A nanobody against a Caballeronia hydrogenase maturation factor

The starting design is a 122-residue nanobody (VHH) modelled against a hydrogenase maturation factor from Caballeronia, possibly just one domain of that protein.

Target sequence: MKRTYAYRGFSIVVETDAAIESSRKTTVGSTDGYFAIVQIATLEGEPITSPVRLTAFGERPFATEADTLMAGHSAGQRIIEDVLNADRDGQSDARK

Starting nanobody: QVQLAESGGGLVQAGGSLRLSCAASGRTFVFLEWGWFRQAPGKERDFVAGINGYDNSIYYADSVKGRFTITRDNYKNTLYLQMDSLKPEDTAVYYCKGYDYDSGPPDSFDVWGQGTLVTVSS

Here is the predicted structure of the unmutated complex.
């Protein structure tokens, strides 16, 4: 599944990636969960970062696709905040 | 050059309590993942507890649920692990880890502290 969100002049693209490659590769049926793939892009759609893979924590997949999308959206916002802060490193304190 | 420094380890009797601290310095960025891992002698490093920095969700390993509590103090930029009802099998070096994302892969990386030893005697 794939969702796109707008945040502070950027797009956050979140894609869910099913975690099915474990020792269960020969056993179909259940997904072990999902990873989020998060990409930040300009509003014109040009990527500004490489994709970031998210886990629930410590390489563990998210339990549901909804949780995965929510985590990806929130992480995308956090990444944009970091990008905007890094962009301001060279500006010092021009704005008061 | 984000740095993590753990403290609060030591020797404690079974049933006792300890509180670990992990102070972050070097950047103002919130970690996407910030948590505790432990490694007992001869074993692989195991997840203990963690907080996601983007939605504040908290995760615990099954072996510590109900006994350990993770918290974060945003003023001090410090992560805590309150460990209660300690057992000898909790004996390990405890590591603090932050998942630091700066800009684009492969620049994403884990930041690890030096570790603090917790010994639980029976």
């Amino acid at each position: 599944m794939k969702r796109t969100y707008a945040y502070r002049g950027f797009s956050i693209v979140v894609e869910t990636d099913a975690a099915i490659e474990s020792s269960r590769k020969t056993t179909v049926g259940s997904t072990d969960g999902y990873f989020a793939i998060v990409q930040i892009a300009t509003l014109e759609g040009e990527p500004i970062t490489s994709p970031v893979r998210l886990t629930a924590f410590g390489e563990r997949p998210f339990a549901t696709e909804a949780d995965t999308l929510m985590a990806g959206h929130s992480a995308g916002q956090r990444i944009i905040e970091d990008v905007l802060n890094a962009d301001r490193d060279g500006q010092s304190d021009a704005r008061k | 050059q984000v740095q993590l420094a753990e403290s609060g380890g030591g020797l404690v009797q079974a049933g006792g309590s300890l509180r670990l601290s992990c102070a972050a310095s070097g950047r103002t960025f919130v970690f996407l993942e910030w948590g505790w891992f432990r490694q007992a002698p001869g074993k692989e490093r195991d997840f203990v507890a963690g907080i996601n920095g983007y939605d504040n969700s908290i995760y615990y390993a099954d072996s510590v649920k109900g006994r350990f509590t993770i918290t974060r103090d945003n003023y001090k930029n410090t992560l805590y692990l309150q460990m209660d009802s300690l057992k000898p099998e909790d004996t390990a070096v405890y590591y603090c880890k932050g998942y630091d994302y700066d800009s684009g892969p492969p620049d994403s990386f884990d930041v690890w502290g030096q570790g603090t030893l917790v010994t639980v005697s029976s």

Numbering is sequential along each chain. The nanobody sits across a target helix and the neighbouring strand and loop. Its Phe29 and Val30 (CDR1) rest on the helix at Arg78, Asp82 and Ala86, and its Tyr54 (CDR2) covers Ala71, Ser74 and Ala75. Tyr101 (CDR3) bridges target Val52 and Ile79. Binder Glu33, Phe47 and Tyr59 surround target Phe57, with Glu33 also hydrogen-bonding to target Thr55. Every structure and effect here is computed, not measured.

1. With D55I, predicted binding drops sharply. Binder Asp55, in CDR2, has no steady target contact to lose, yet the variant finds no reliable pose. The contacts don't explain this, and the substitution is set aside.

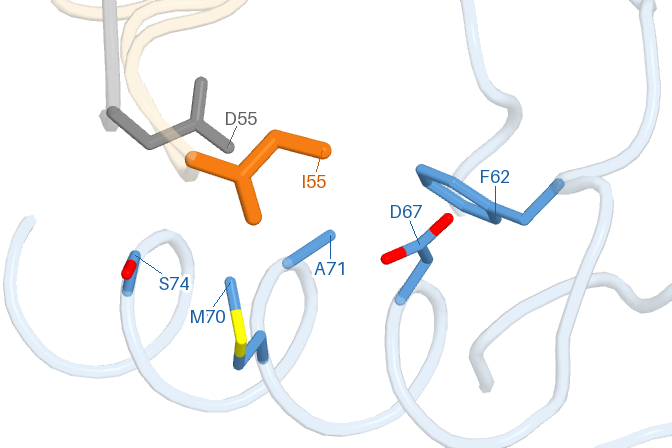
D55I overlaid on the earlier pose near target Phe62, Ala71 and Ser74, with the old side chain gray, the new one orange and target residues blue. In every panel, a dashed line is a polar contact in that particular model; only those that persist from model to model count as bonds in the text.

2. Y101G is expected to weaken binding greatly. Glycine removes the CDR3 ring lying on target Val52 and Ile79, and the model no longer places the nanobody with confidence. That hydrophobic patch probably needs covering, so Tyr101 stays.

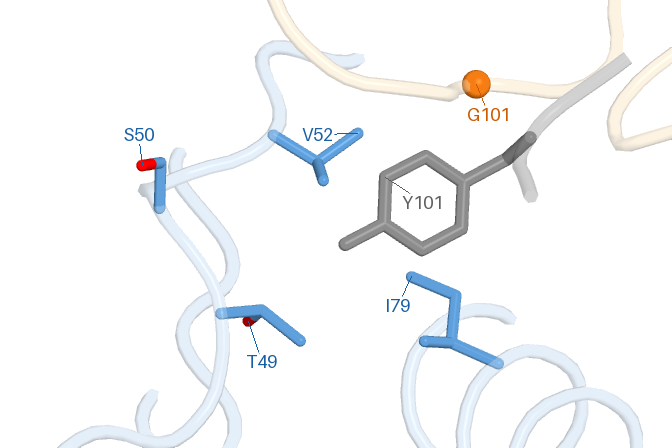
Y101G overlaid on the earlier pose, with target Thr49, Val52 and Ile79.

3. The binder with S57K/D100V is predicted to bind more avidly than the starting nanobody, and becomes the working design. Neither position, in CDR2 or CDR3, contacts the target steadily before or after. The pose shifts, and binder Phe29 loses its packing on target Asp82. Both substitutions make the binder less negative, which might suit this acidic target, but the contacts leave the gain unexplained.

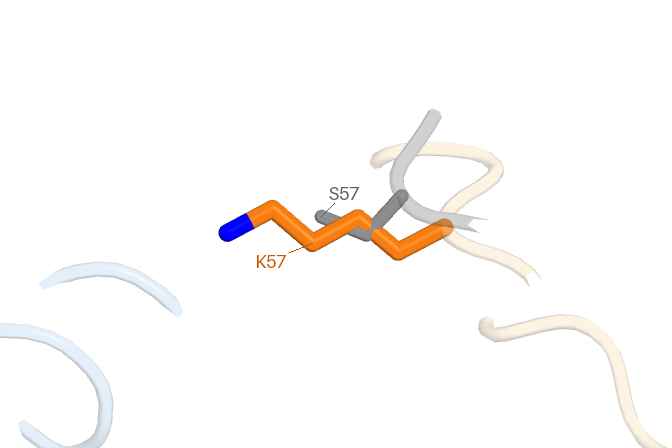
S57K, with no target residue near enough to draw.

4. With Y101F/P106G/S108A, all in CDR3, predicted binding goes up, and the set is kept. In the shifted pose, Tyr101 lies on target Thr49 and Ile79; phenylalanine holds both and adds Val52. Gly106 makes a backbone-to-backbone hydrogen bond with target Ser50, plausibly because it has the amide hydrogen and flexibility that proline lacks. Ala108 rests on Val52, as serine did. The credit can't be divided.

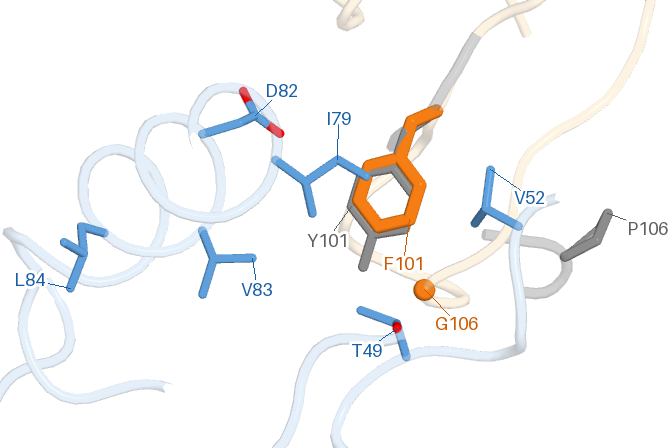
Y101F and P106G, with target Thr49, Val52, Ile79 and Val83.

5. F101P is expected to weaken binding severely, and is dropped. Proline reaches only Ile79 of the three target residues under the phenylalanine. Binder Asp107 gains a hydrogen bond to target Ser50, but Gly106 loses its own, and binder Val30 and Ser103 both leave target Asp82. A small, rigid residue likely underfills the patch and distorts CDR3.

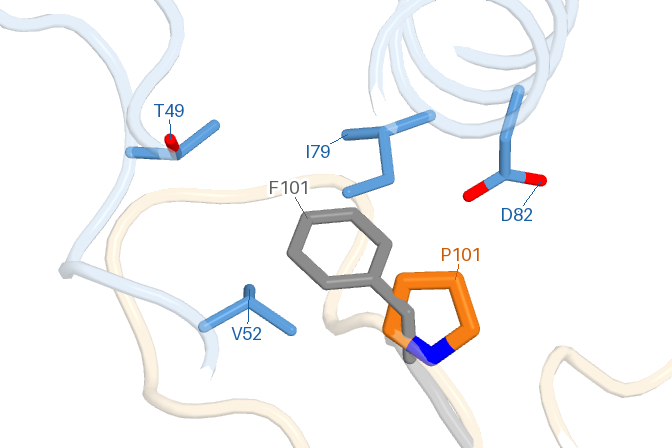
F101P, with target Thr49, Val52, Ile79 and Asp82.

6. The binder with L32R/G35I is predicted to bind far less avidly than the working design, and is discarded. In CDR1, Leu32 grazes target Val52, Leu54 and Ala75, while Gly35 just brushes target Phe57. The variant has no dependable pose. A charge in nonpolar surroundings or crowding at the glycine could be responsible.

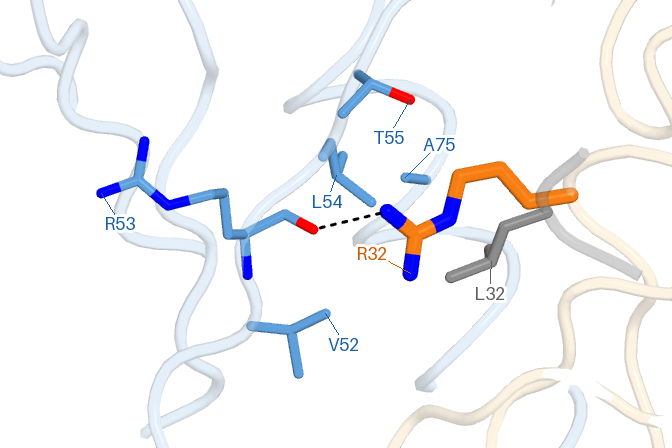
L32R, with target Val52, Leu54 and Ala75.

7. With E33S/Y54T, predicted binding goes down, so neither is kept. Binder Glu33 packs on target Phe57 and hydrogen-bonds to Thr55 and the Gly58 backbone; serine is apparently too short for any of this. Thr54 keeps target Ser74 and Ala75 but loses Ala71. Binder Phe47 picks up Gly58, evidently too little compensation.

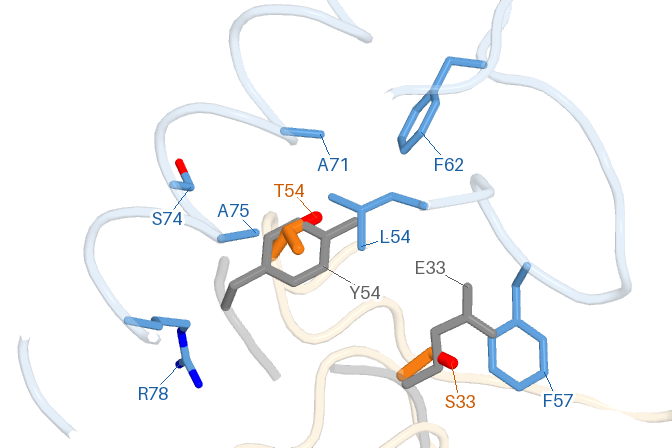
Y54T and E33S, with target Phe57, Ala71, Ser74 and Ala75.

8. D55I, tried again on the current working design, is expected to improve binding and is carried forward. Isoleucine packs on target Ala71, a nonpolar spot the aspartate left unused. Binder Asn52 gains a hydrogen bond to the target's Thr55 backbone, and Tyr59 reaches target Arg60. The contrast with round 1 suggests that this substitution depends on the intervening changes, perhaps through the shifted pose.

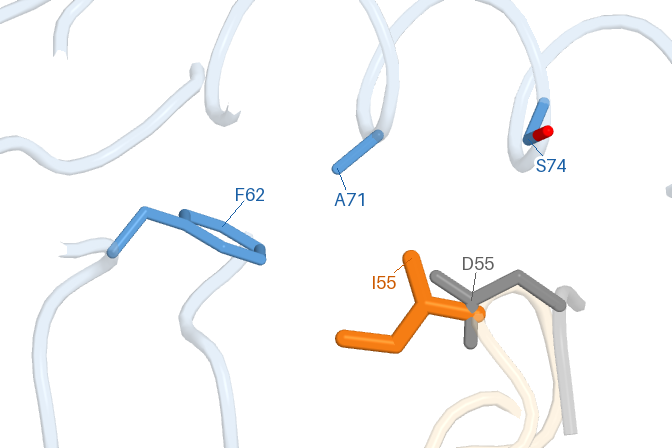
D55I, with target Phe62, Ala71 and Ser74.

9. The binder with E33Q/N52V/F101T is predicted to bind much less avidly than the working design, and is dropped. No convincing pose emerges. Glutamine neutralizes Glu33, valine cannot make Asn52's side-chain hydrogen bonds to the target backbone at Thr55 and Ala56, and threonine removes the ring at 101. Any of these could account for the loss.

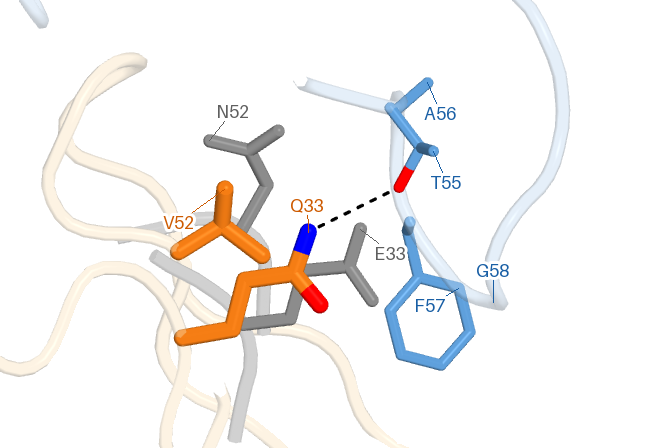
E33Q and N52V, with target Thr55, Ala56, Phe57 and Gly58.

10. With T28Y/F29L/G106Y, predicted binding stays about level, and the working design stands. Tyr106 keeps the backbone bond to target Ser50, packs on Ile48, Thr49, Val83 and Leu84, and hydrogen-bonds to Asp87. In CDR1, Tyr28 reaches target Ala86 and Asp87, while position 29 remains peripheral. Binder Asn52 loses its bond to target Thr55, and Tyr54 trades packing on Ser74 for a backbone hydrogen bond. A larger footprint brings no net gain here.

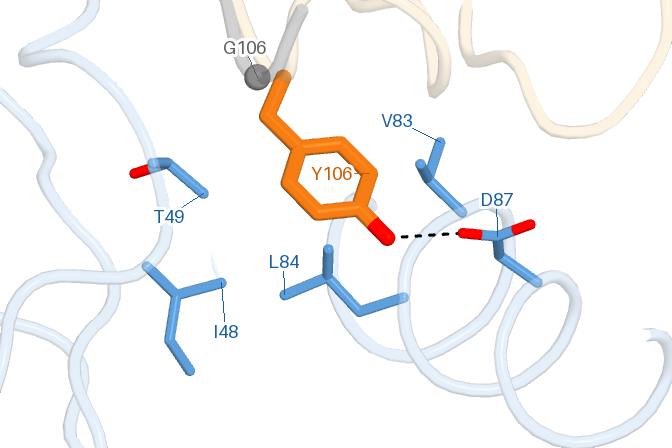
G106Y, with target Ile48, Thr49, Val83, Leu84 and Asp87.

11. V30L/P105S is expected to improve binding, and both are kept. Leu30 retains valine's packing on target Arg78 and Asp82 and adds Ile79, so its extra reach seems to suit the helix face. Position 105 makes no steady contact either way, though serine may relax CDR3. Binder Phe101 gains target Val83 and Ser103 packs on Asp82, while Asn52's bond to Thr55 and Asp107's packing on Ser50 are lost.

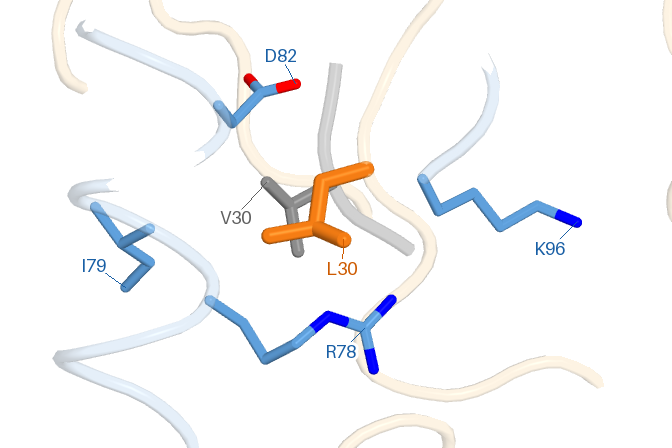
V30L, with target Arg78, Ile79 and Asp82.

12. The binder with L30V/Y99Q is predicted to bind far less avidly than the working design, and is not kept. Valine at 30 now holds only target Asp82. In CDR3, Gln99 preserves tyrosine's hydrogen bond to the target's Arg53 backbone but loses the packing on Val52. Lost nonpolar cover at both sites is the likely cost.

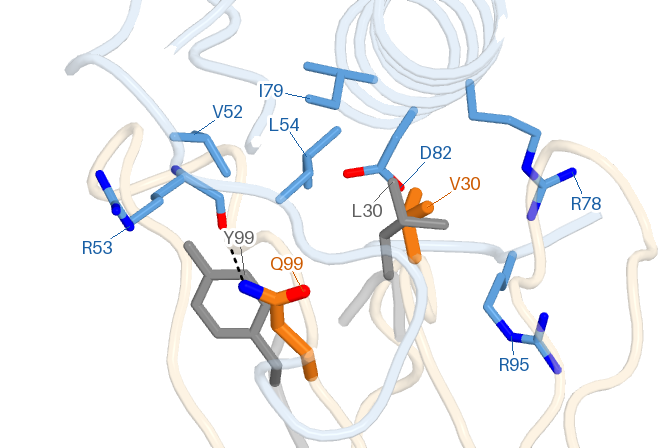
L30V and Y99Q, with target Val52, Arg53, Arg78, Ile79 and Asp82.

13. With F31V/G104D, predicted binding falls steeply, and the pair is dropped. Neither position contacts the target steadily in either form, so any effect is probably indirect, through the shape or charge of CDR1 and CDR3. Binder Glu33, Tyr59 and Phe101 lose target Gly58, Arg60 and Val83, respectively.

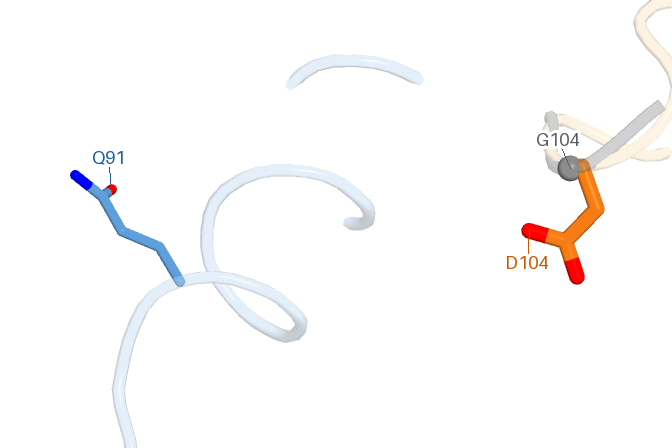
G104D, with target Gln91.

14. Y54A/Y59V/D107S is expected to weaken binding greatly, and is discarded. Binder Tyr54 lies among target Leu54, Phe62, Ala71 and Ala75 and hydrogen-bonds to the Thr55 backbone; alanine manages only Ala75 and a backbone bond to Ser74. Val59 merely skims the target loop where tyrosine covered Ala56, Phe57 and Arg60. Ser107 loses aspartate's hydrogen bond to target Ser50. Binder Asn52 regains Thr55, apparently small recompense.

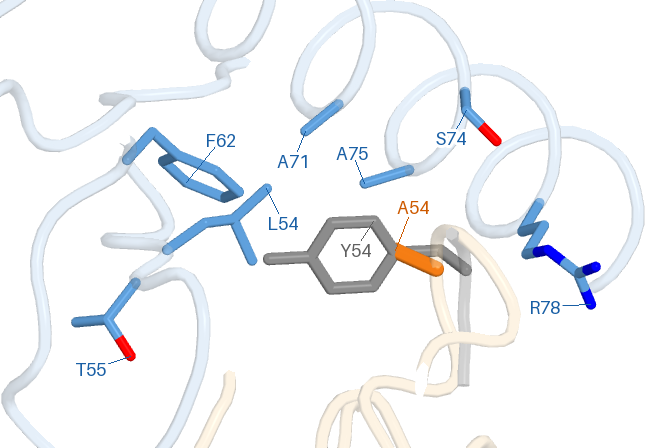
Y54A, with target Leu54, Thr55, Phe62, Ala71 and Ala75.

15. The binder with L30Y/G53D/F101L is predicted to bind much less avidly than the working design, which is retained. Tyr30 touches the same helix residues as leucine, and binder Asp53 replaces glycine's backbone bond to target Arg78 with a salt bridge. Leu101, however, keeps only target Ile79, losing Thr49, Val52 and Val83. That fits a need for an aromatic ring, though this round doesn't isolate it.

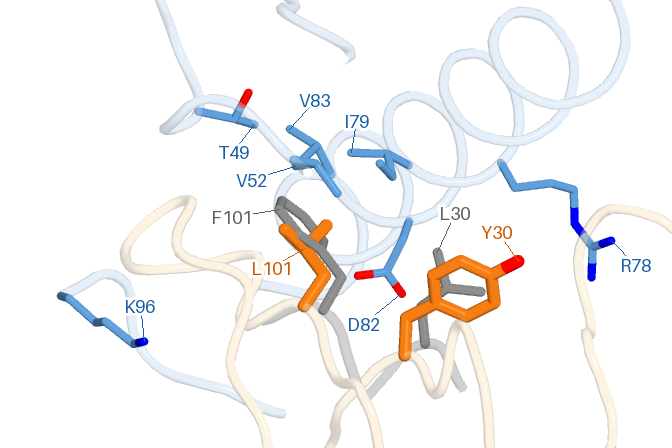
F101L and L30Y, with target Thr49, Val52, Arg78, Ile79 and Val83.

16. With I51Y, predicted binding goes down, so isoleucine stays. Both side chains only graze target Phe57, yet binder Tyr59, Phe101 and Ser103 lose their packing on target Arg60, Val83 and Asp82. Bulk at the base of CDR2 may disturb how the nanobody seats.

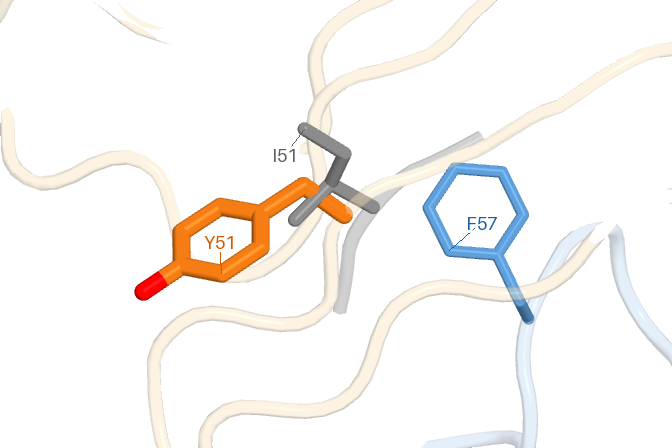
I51Y, with target Phe57.

17. N52D/S103A is expected to weaken binding severely, and is not kept. Ala103 packs on target Asp82 and Val83 just as serine does. Binder Asp52 loses asparagine's hydrogen bond to the target's Ala56 backbone, perhaps because a carboxylate cannot donate one. Tyr59 picks up that backbone but cedes target Arg60 to Phe47, and Ile55 leaves target Ala71. The contacts point toward N52D without proving it.

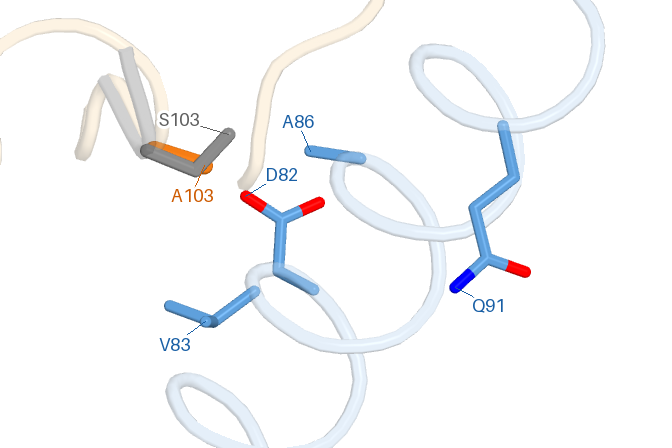
S103A, with target Asp82, Val83 and Ala86.

The best design overall comes from round 11 and carries V30L/D55I/S57K/D100V/Y101F/P105S/P106G/S108A. It has a confidently modelled interface and is predicted to bind far better than the starting nanobody.

Final sequence: QVQLAESGGGLVQAGGSLRLSCAASGRTFLFLEWGWFRQAPGKERDFVAGINGYINKIYYADSVKGRFTITRDNYKNTLYLQMDSLKPEDTAVYYCKGYVFDSGSGDAFDVWGQGTLVTVSS

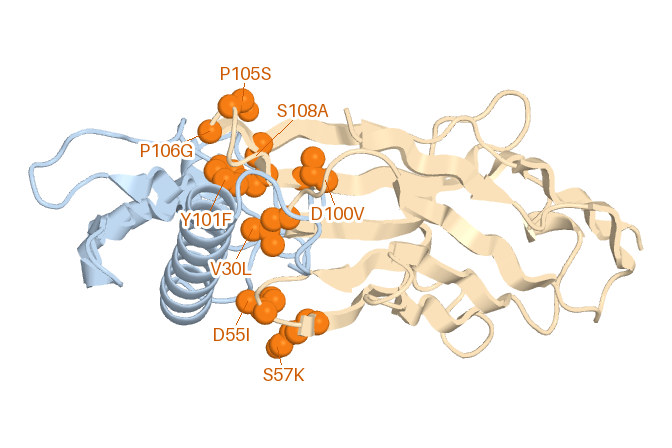
The final complex, with the target pale blue, the binder pale orange and side chains that differ from the start as orange spheres.

The predictions favor nonpolar cover along the target's helix and strand. That means an aromatic at binder 101 over target Thr49, Val52, Ile79 and Val83, with Tyr99 also on Val52 and leucine at 30 against the helix. At the other end, they favor Tyr54 near target Phe62 and, in this background, isoleucine at 55 on Ala71. Target Phe57 is best enclosed by binder Glu33, Phe37, Phe47 and Tyr59. Polar contacts go largely to the target's backbone, from binder Glu33, Asn52, Tyr54, Tyr99 and a non-proline residue at 106.

They disfavor shrinking the aromatics at binder 54, 59, 99 and 101, replacing Glu33 or Asn52, adding bulk at 35 or 51, and introducing charge at 32, 53 or 104. Apart from positions 51 and 101, these cautions rest on combined substitutions and are correspondingly less certain.